We began with an antibody Fv that had no settled way of sitting on its target, the YorD domain-containing protein of Bacillus bacteriophage SP-beta. Every structure and every change in binding you will hear about was predicted by computer, with nothing measured at the bench.

Here is the target: MKWIYKYDGKFNYLPGEEIEIEEEADIPKGYTDVRPQDGLYNGKYNEEKRAWYESATQAYIDSLQPKPLPPSEIDLLKHQNADLLQQLAESEKRVEEQSKTISELIMLLNEKEVI

And here is the starting Fv: VH: QVQLQQSDAELVKPGASVKISCKASGYTYTDPYMHWVKQKPEQGLEWIGYIRLSNGNTKYNEKFKGKATLTADKSSSTAYMQLNSLTSEDSAVYFCKMSSPGYWGQGTTLTVSS VL: DIVMTQSQKFMSTSLGNRVSVTCKASQNVDSVLAWFQQKPGQSPKTLIYSATFRHSGVPDRFTGSGSGTDFTLTINNVQSEDLAEYFCQQSDNDPQTFGGGTKLEIK

Predicted complex (target, then binder):
């Protein structure tokens, strides 16, 4: 058994139309036993060369590049994370200073209330 | 945005099995094959096989028949590779790779240790 | 199995130079050859497919050439971010096979 690959009247690859036939069976018109290579964006089949080629332009291929997150969204998230970490550090510092102040006040009150 | 997200690293004992996943997102207009590739630091890259996500059709490197089993869930666009009867020779980084566009997953490190 | 040979395992160059990474197939693979870039600690990234076509987003300073059994990846105006290992792969015949890789160092 072997897989054969379909193309239309303009030789464009028709993905998902593959069929499996016996190894020795005749290949129907519009099919080839040459597997389209990986990477093709708009594959076309050349019957004389028995080869697939890329018919997409580089400009078209580049237009399919996934968009990165907008810089402002990434910058905002980074800023928010930095702000939160700074707020946590400042809160921890305030708690430490408050604890120190309370301890100092307790010590002072004890000294003045001896009697 | 096209992404292939693989499951986390695995640390397993010899003789166990592991199933690595590869979820594809953000692609349109293609009916991709998902390839699996093994990489060991000093031994380069080896092709394991592929699976067509839409219909489950597979092809394997003979070297990996019996070791690897490829499956797919087309509703979630996720491919899976199960590795059986693990030995230290199976310790490697495993990648999924989409056929078109030719994006790679981040890799899943498998460590088989007694 | 088709053996893909990258005869130079290591190459060293300077910024701005032009380098060529070669790949030879043990038998004819037509133009069904891809080039990948792998930076340390990262997954491979597709540079070239069908021997000569650039993958989406790949700078035009990367060019592929050759057909049949002899293939070349040329990197013009080498940049510091090109520090990586480069692999060829044929997918004309199963099993698909990779070259052994060429590590490019930037002086």
């Amino acid at each position: 058994m072997k897989w054969i690959y379909k193309y239309d009247g303009k030789f464009n690859y028709l993905p998902g139309e593959e069929i499996e036939i016996e190894e020795e069976a005749d290949i129907p018109k519009g099919y080839t036993d040459v597997r389209p290579q990986d990477g093709l964006y708009n594959g076309k089949y050349n019957e004389e060369k028995r080869a697939w080629y890329e018919s997409a332009t580089q400009a078209y291929i580049d237009s399919l590049q996934p968009k990165p997150l907008p810089p402002s969204e990434i910058d905002l998230l980074k800023h928010q994370n930095a702000d939160l970490l700074q707020q946590l550090a400042e809160s921890e510092k305030r708690v430490e200073e408050q604890s120190k102040t309370i301890s100092e006040l307790i010590m002072l009150l004890n000294e003045k209330e001896v009697i | 945005q096209v992404q292939l997200q693989q499951s986390d690293a695995e640390l397993v004992k010899p003789g166990a099995s592991v199933k690595i996943s590869c979820k594809a997102s953000g692609y349109t207009y293609t009916d991709p094959y998902m390839h699996w590739v093994k990489q060991k630091p000093e031994q380069g890259l080896e092709w394991i096989g592929y699976i067509r996500l839409s219909n489950g059709n597979t092809k394997y490197n003979e070297k990996f028949k019996g070791k690897a089993t490829l499956t797919a869930d087309k509703s979630s666009s996720t491919a899976y590779m199960q590795l059986n009867s693990l030995t230290s020779e199976d310790s490697a980084v495993y990648f999924c790779k989409m056929s078109s566009p030719g994006y790679w997953g981040q890799g899943t490190t498998l460590t088989v240790s007694s | 199995d088709i053996v893909m040979t990258q005869s130079q395992k290591f190459m060293s160059t300077s910024l701005g130079n032009r380098v060529s990474v070669t790949c030879k197939a043990s038998q004819n693979v037509d133009s069904v050859l891809a080039w990948f870039q792998q930076k340390p600690g990262q997954s491979p990234k597709t540079l070239i497919y069908s021997a000569t076509f650039r993958h989406s987003g790949v700078p035009d300073r990367f060019t592929g050439s050759g057909s049949g059994t002899d293939f070349t990846l040329t990197i013009n105006n080498v940049q510091s971010e090109d520090l990586a290992e480069y692999f060829c792969q044929q997918s004309d015949n199963d099993p698909q096979t990779f070259g052994g890789g060429t590590k490019l160092e930037i002086k």

Residues are numbered sequentially along each chain, with no antibody scheme, and I'll call the binder's residues heavy or light. Each round was built on the best design so far, the parent.

Round one was heavy S99->K, in CDR-H3, and against the parent it likely lost on binding. A small hydroxyl side chain became a long, positive one, but neither version docked convincingly, so we had no contacts to explain the loss.

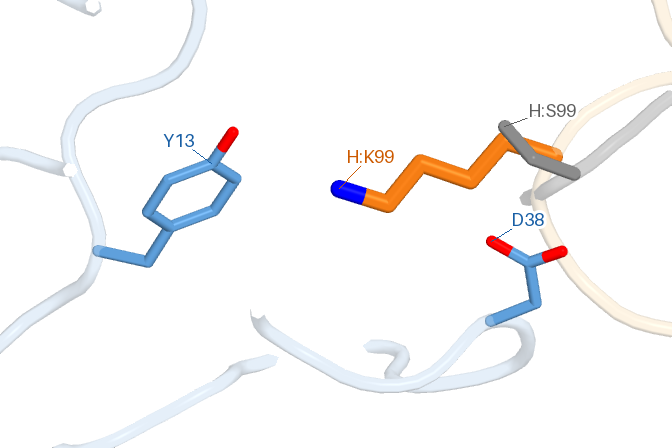
Heavy S99->K by target Y13 and D38, with the parent overlaid on the variant's pose; in the close-ups, the old side chain is gray, the new one orange and the target's residues blue. Only one of the repeated predictions is pictured each time, with dashes for its possible hydrogen bonds; the text counts only contacts that most of the models share.

Round two paired heavy N57->Q, in CDR-H2, with light Y49->F, in the framework, and predicted binding hardly moved. One change lengthened an amide and the other took the hydroxyl off a ring. The placement stayed uncertain, and we kept the parent.

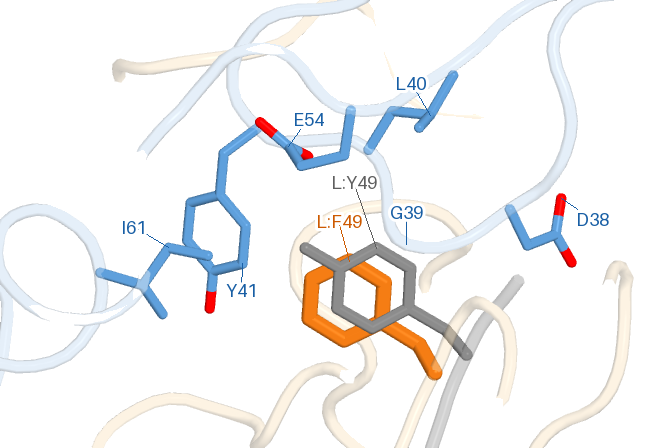
Light Y49->F with target D38, G39, L40, Y41, E54 and I61.

Next came heavy R52->N, in CDR-H2, which the model said left the interface about as strong as before. A long, charged side chain gave way to a short, neutral one. With no dependable pose on either side, the tie said little about this position, and the change was set aside.

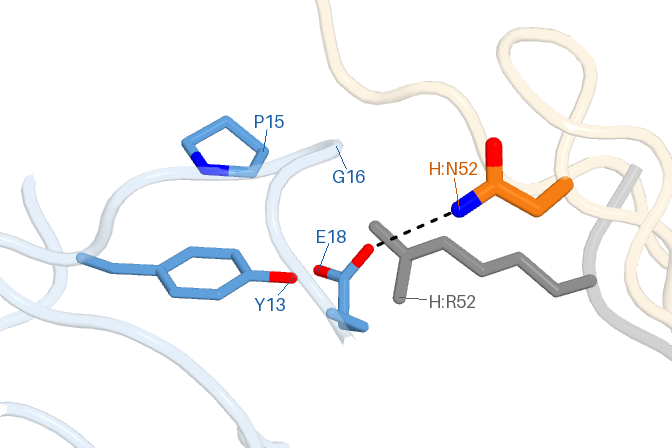
Heavy R52->N with target Y13, P15, G16 and E18.

Round four combined heavy Y33->H, in CDR-H1, with heavy Y103->K, in CDR-H3, and computed affinity declined. Two large aromatics were replaced by more polar side chains, but without a reliable pose we couldn't say which mattered.

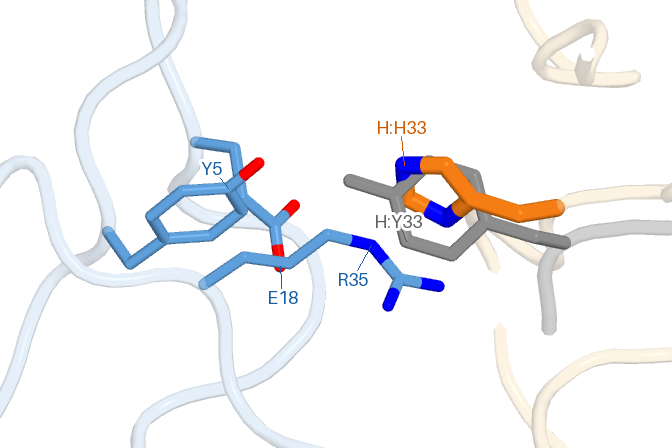
Heavy Y33->H with target Y5, E18 and R35.

Heavy S100->K, in round five, was predicted to be weaker than the parent. It added length and positive charge to CDR-H3, as in round one, and again there was no trustworthy interface to inspect.

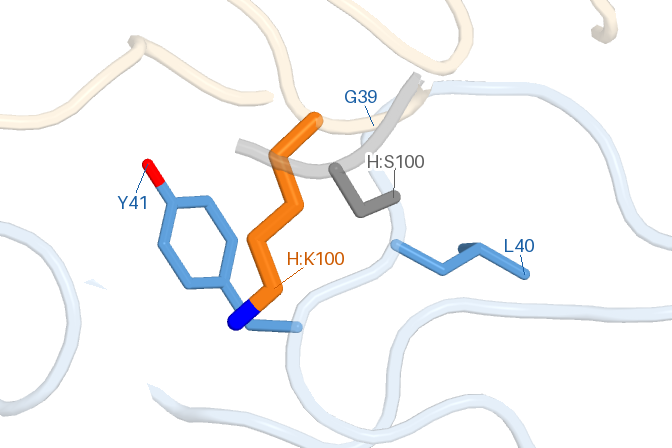
Heavy S100->K by target G39, L40 and Y41, with the parent overlaid on the variant's pose.

In round six, heavy N57->D likely lost on binding. Aspartate has nearly the shape of asparagine, but it is negative and its side chain cannot donate a hydrogen bond. Either difference might have counted; the docking was too uncertain to tell.

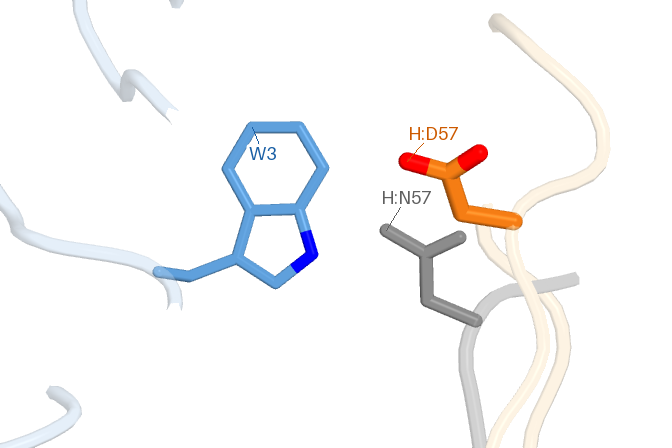
Heavy N57->D with target W3.

Round seven put heavy S100->M together with light V32->E, in CDR-L1, and predicted binding decreased. CDR-H3 gained a flexible hydrophobic side chain while the light chain traded one for an acid. No clear pose emerged to separate their effects.

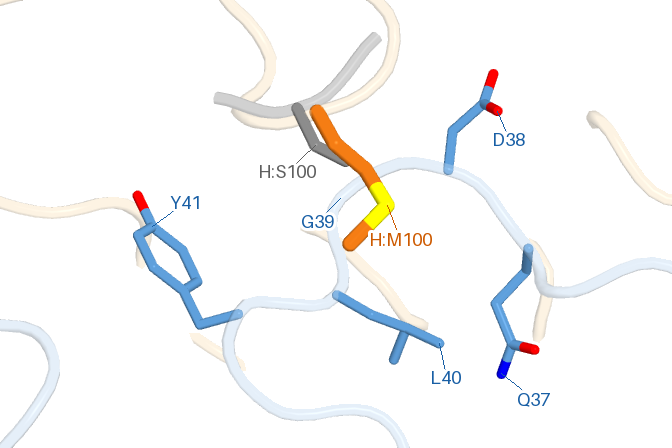
Heavy S100->M by target Q37, D38, G39, L40 and Y41, with the parent overlaid on the variant's pose.

Then came heavy R52->T with light Y49->L, which, by the model's account, weakened the interface. The pair removed a positive charge and an aromatic ring. The Fv still had no definite seat, so the cause stayed open.

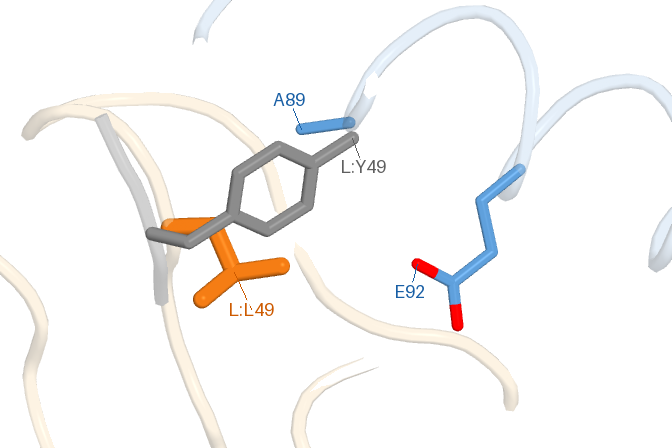
Light Y49->L by target A89 and E92, with the parent overlaid on the variant's pose.

Round nine was heavy N57->F, and its computed affinity fell below the parent's. A bulky ring replaced a small hydrogen-bonding amide, with no credible contacts to show why that hurt. Our parent was still the starting design.

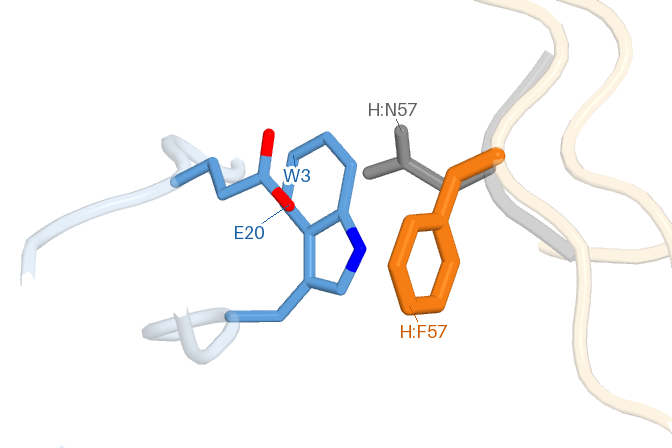
Heavy N57->F by target W3 and E20, with the parent overlaid on the variant's pose.

Round ten joined heavy D31->N, in CDR-H1, with heavy Y50->F, in CDR-H2, and the pair was predicted to be stronger. Now we had a pose we could read. Heavy N31 lay against target P15 and hydrogen-bonded to its backbone, while heavy F50 rested on target W3. An amide can donate to a backbone carbonyl where aspartate cannot, and phenylalanine offers tryptophan a nonpolar neighbour. Either could have helped, and both went into the new parent.

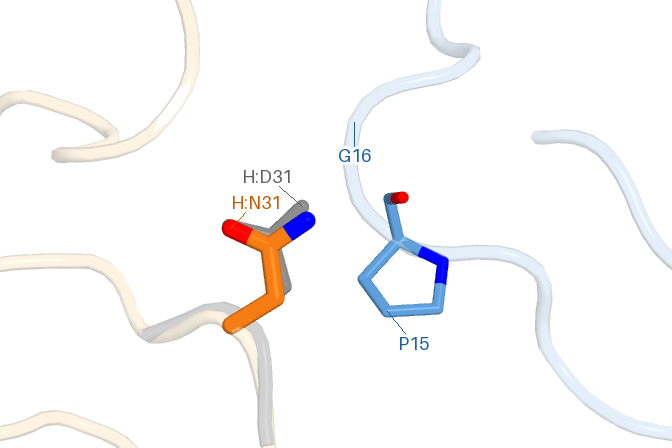
Heavy D31->N by target P15 and G16, with the parent overlaid on the variant's pose.

Round eleven tried heavy R52->A with light R54->T, in CDR-L2, and this likely lost on binding by a wide margin. In the parent, heavy R52 formed a salt bridge with target E18, hydrogen-bonded to target Y13 and lay along target P15, G16 and E18. Light R54 leaned on target Q58 and made a backbone hydrogen bond with it. With both arginines gone, the pose became unreliable. Alanine could supply neither the reach nor the charge of heavy R52, though we couldn't divide the blame. The earlier tie for asparagine there had come in a parent with no clear pose to lose.

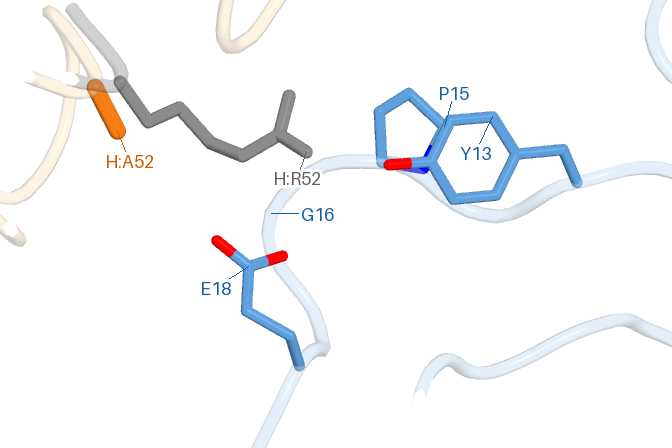
Heavy R52->A by target Y13, P15, G16 and E18, with the variant overlaid on the parent's pose.

For heavy S100->I, in round twelve, the prediction was a decrease in binding. The serine had nestled against target G39 and hydrogen-bonded to the backbone of target G39 and L40. With isoleucine, no firm pose remained. This spot seemed to need a small hydroxyl side chain close to the target's main chain, which would also fit the losses with lysine and, less cleanly, methionine.

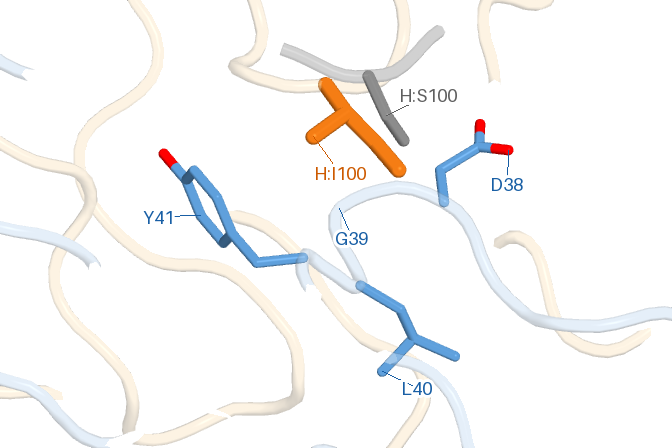
Heavy S100->I with target D38, G39, L40 and Y41.

Round thirteen brought heavy Y33->F and light V32->I, and the model said they greatly strengthened the interface. Heavy Y33 had only grazed target W3, Y5, Y13 and E18, whereas the phenylalanine sat against target Y5 and R35. Light I32 rested on target Q37, as the valine had. The pose also shifted. Heavy N57 gained hydrogen bonds to target W3 and Y5 and came up against target E18. Meanwhile, heavy K59 lost its contact with target W3, and light S50 its hydrogen bond to target Q37.

Shedding the hydroxyl may have let the ring settle, and the larger isoleucine may have helped, but neither was tested alone. Both were carried forward.

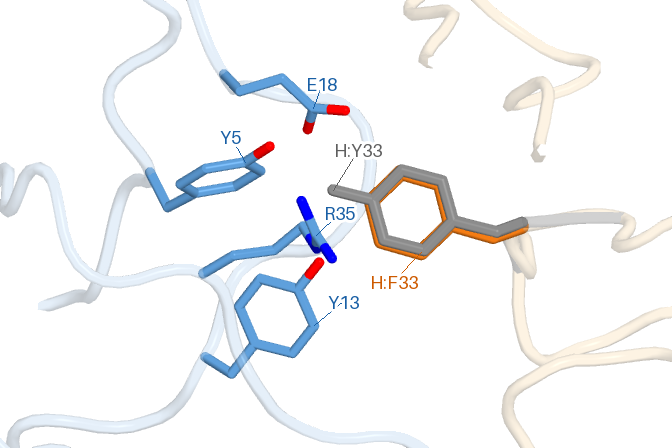
Heavy Y33->F by target Y5, Y13, E18 and R35, with the parent overlaid on the variant's pose.

In round fourteen, light S91->G, in CDR-L3, improved computed affinity over the parent. The serine had only brushed target D38, and the glycine made no lasting contact at all. The gain appeared elsewhere, as light S56 in CDR-L2 settled against target Y41 and L64. Perhaps removing a side chain let the light chain seat better, though the local contacts didn't explain it. This became the parent.

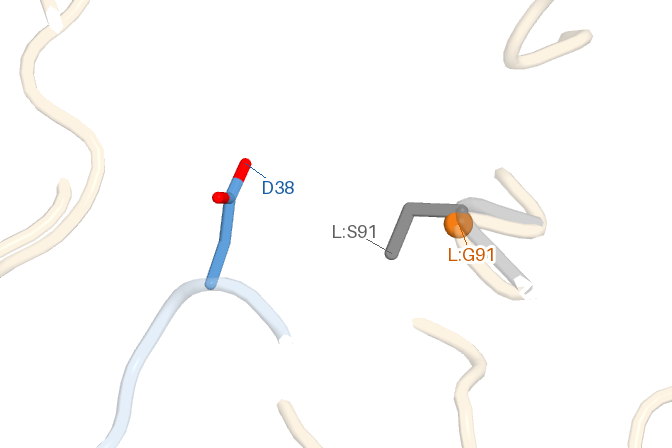
Light S91->G with target D38.

Heavy S54->L, in CDR-H2, came next and was predicted to be much weaker. The leucine pressed on target G16, which the serine had scarcely reached. But heavy R52 lost its packing against target P15 and G16, and heavy N55 lost its hydrogen bond to the backbone of target G16. The extra bulk probably held the loop away, buying one contact at its neighbours' expense.

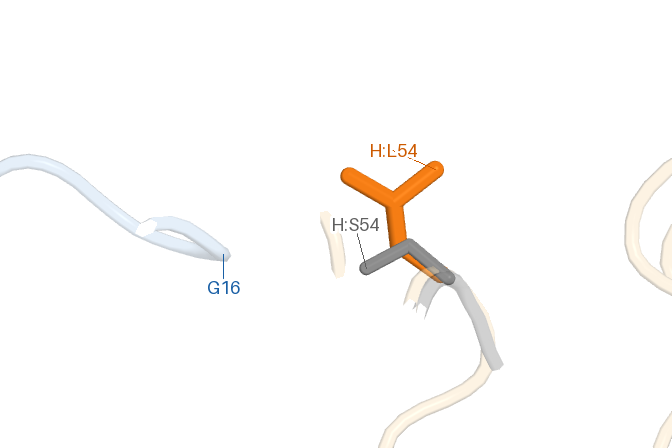
Heavy S54->L by target G16, with the parent overlaid on the variant's pose.

Round sixteen was light D94->N, in CDR-L3, and it likely lost heavily on binding. The aspartate had formed a salt bridge with target R35, and with asparagine the Fv no longer docked convincingly. Since the two are so alike in shape, the missing charge was the natural suspect. Notice that this same swap had been part of a gain at heavy position 31, where the partner was backbone.

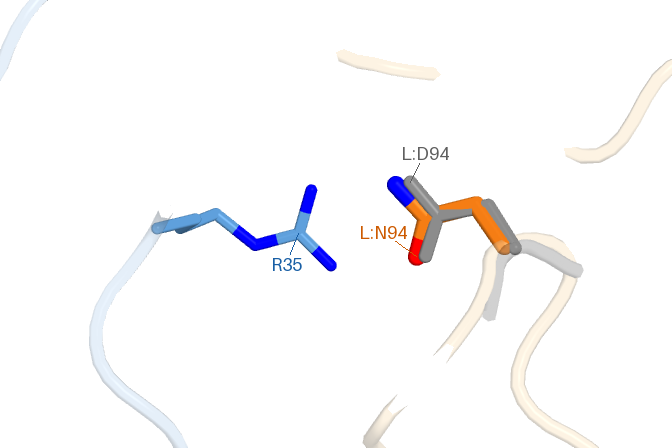
Light D94->N by target R35, with the variant overlaid on the parent's pose.

With light S50->A, in CDR-L2, round seventeen gave a large decrease in predicted binding. The serine had made only glancing contact with target Q37 and D38, yet removing its hydroxyl left the pose in doubt. Those contacts didn't account for so large an effect. The hydroxyl may have supported the loop or suited its polar surroundings.

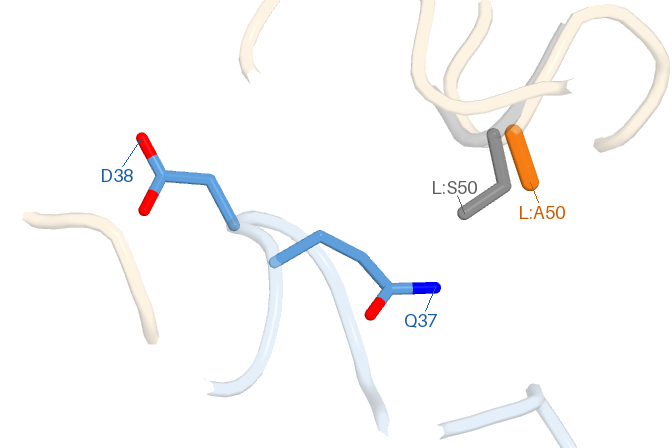
Light S50->A by target Q37 and D38, with the variant overlaid on the parent's pose.

Round eighteen was light H55->F, also in CDR-L2, and the model said it left the interface about as strong. The histidine had just skimmed target Y41 and I61, while phenylalanine lay properly against target Y41. Next door, however, light S56 lost its packing on that same tyrosine and its hydrogen bond to the backbone of target L64. The gain and the losses apparently cancelled, and we kept the histidine.

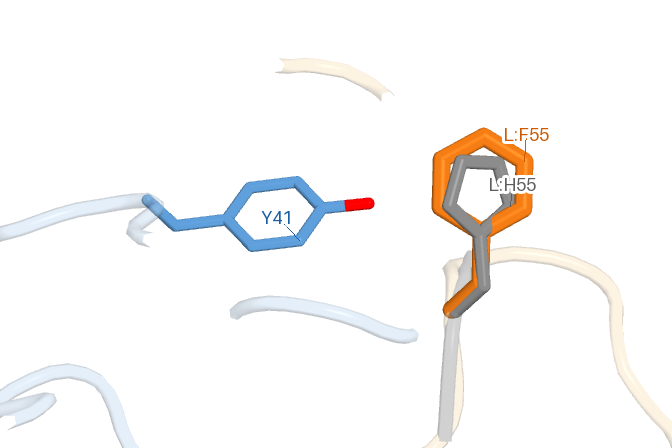
Light H55->F by target Y41, with the parent overlaid on the variant's pose.

That left the round-fourteen design as the best overall, carrying heavy D31->N, Y33->F and Y50->F, and light V32->I and S91->G. It had a well-defined modelled interface and was predicted to bind far better than the start.

Here is its sequence: VH: QVQLQQSDAELVKPGASVKISCKASGYTYTNPFMHWVKQKPEQGLEWIGFIRLSNGNTKYNEKFKGKATLTADKSSSTAYMQLNSLTSEDSAVYFCKMSSPGYWGQGTTLTVSS VL: DIVMTQSQKFMSTSLGNRVSVTCKASQNVDSILAWFQQKPGQSPKTLIYSATFRHSGVPDRFTGSGSGTDFTLTINNVQSEDLAEYFCQQGDNDPQTFGGGTKLEIK

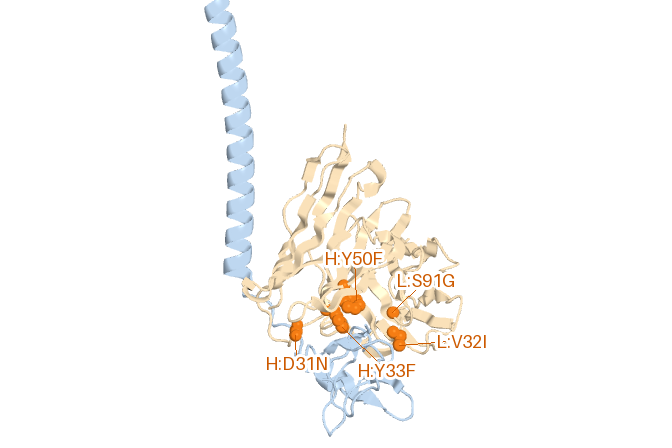
The whole final complex, with the target pale blue, the binder pale orange and the side chains that differ from the start as orange spheres.

So what did this target want? The predictions favored matched charges: heavy R52 against target E18, light D94 against target R35, heavy K97 against target D38, and light R54 against target D62. Only light D94 was changed on its own in a docked parent, making it the clearest case. They also favored nonpolar packing, with heavy F33 on target Y5 and R35, heavy F50 now on target R35, and light I32 on target Q37. Light Y49 and F53 added rings against target G39 and E54, respectively.

Where the target offered backbone, the predictions favored small polar side chains: heavy S100 at target G39 and L40, with heavy S99 alongside, heavy N55 at target G16, and light S56 at target L64. Heavy N57 supplied a neutral amide for hydrogen bonds to target W3, Y5 and E18, and heavy H35 hydrogen-bonded to target D38. At light position 91, glycine did better than serine.

The things to avoid, on these predictions, were bulk at heavy positions 54, 99 and 100, an acid or a large ring at heavy position 57, neutralizing the salt bridges, and trimming the hydroxyl from light S50. And a new contact was worth little in the models when the neighbouring residues had to give up theirs.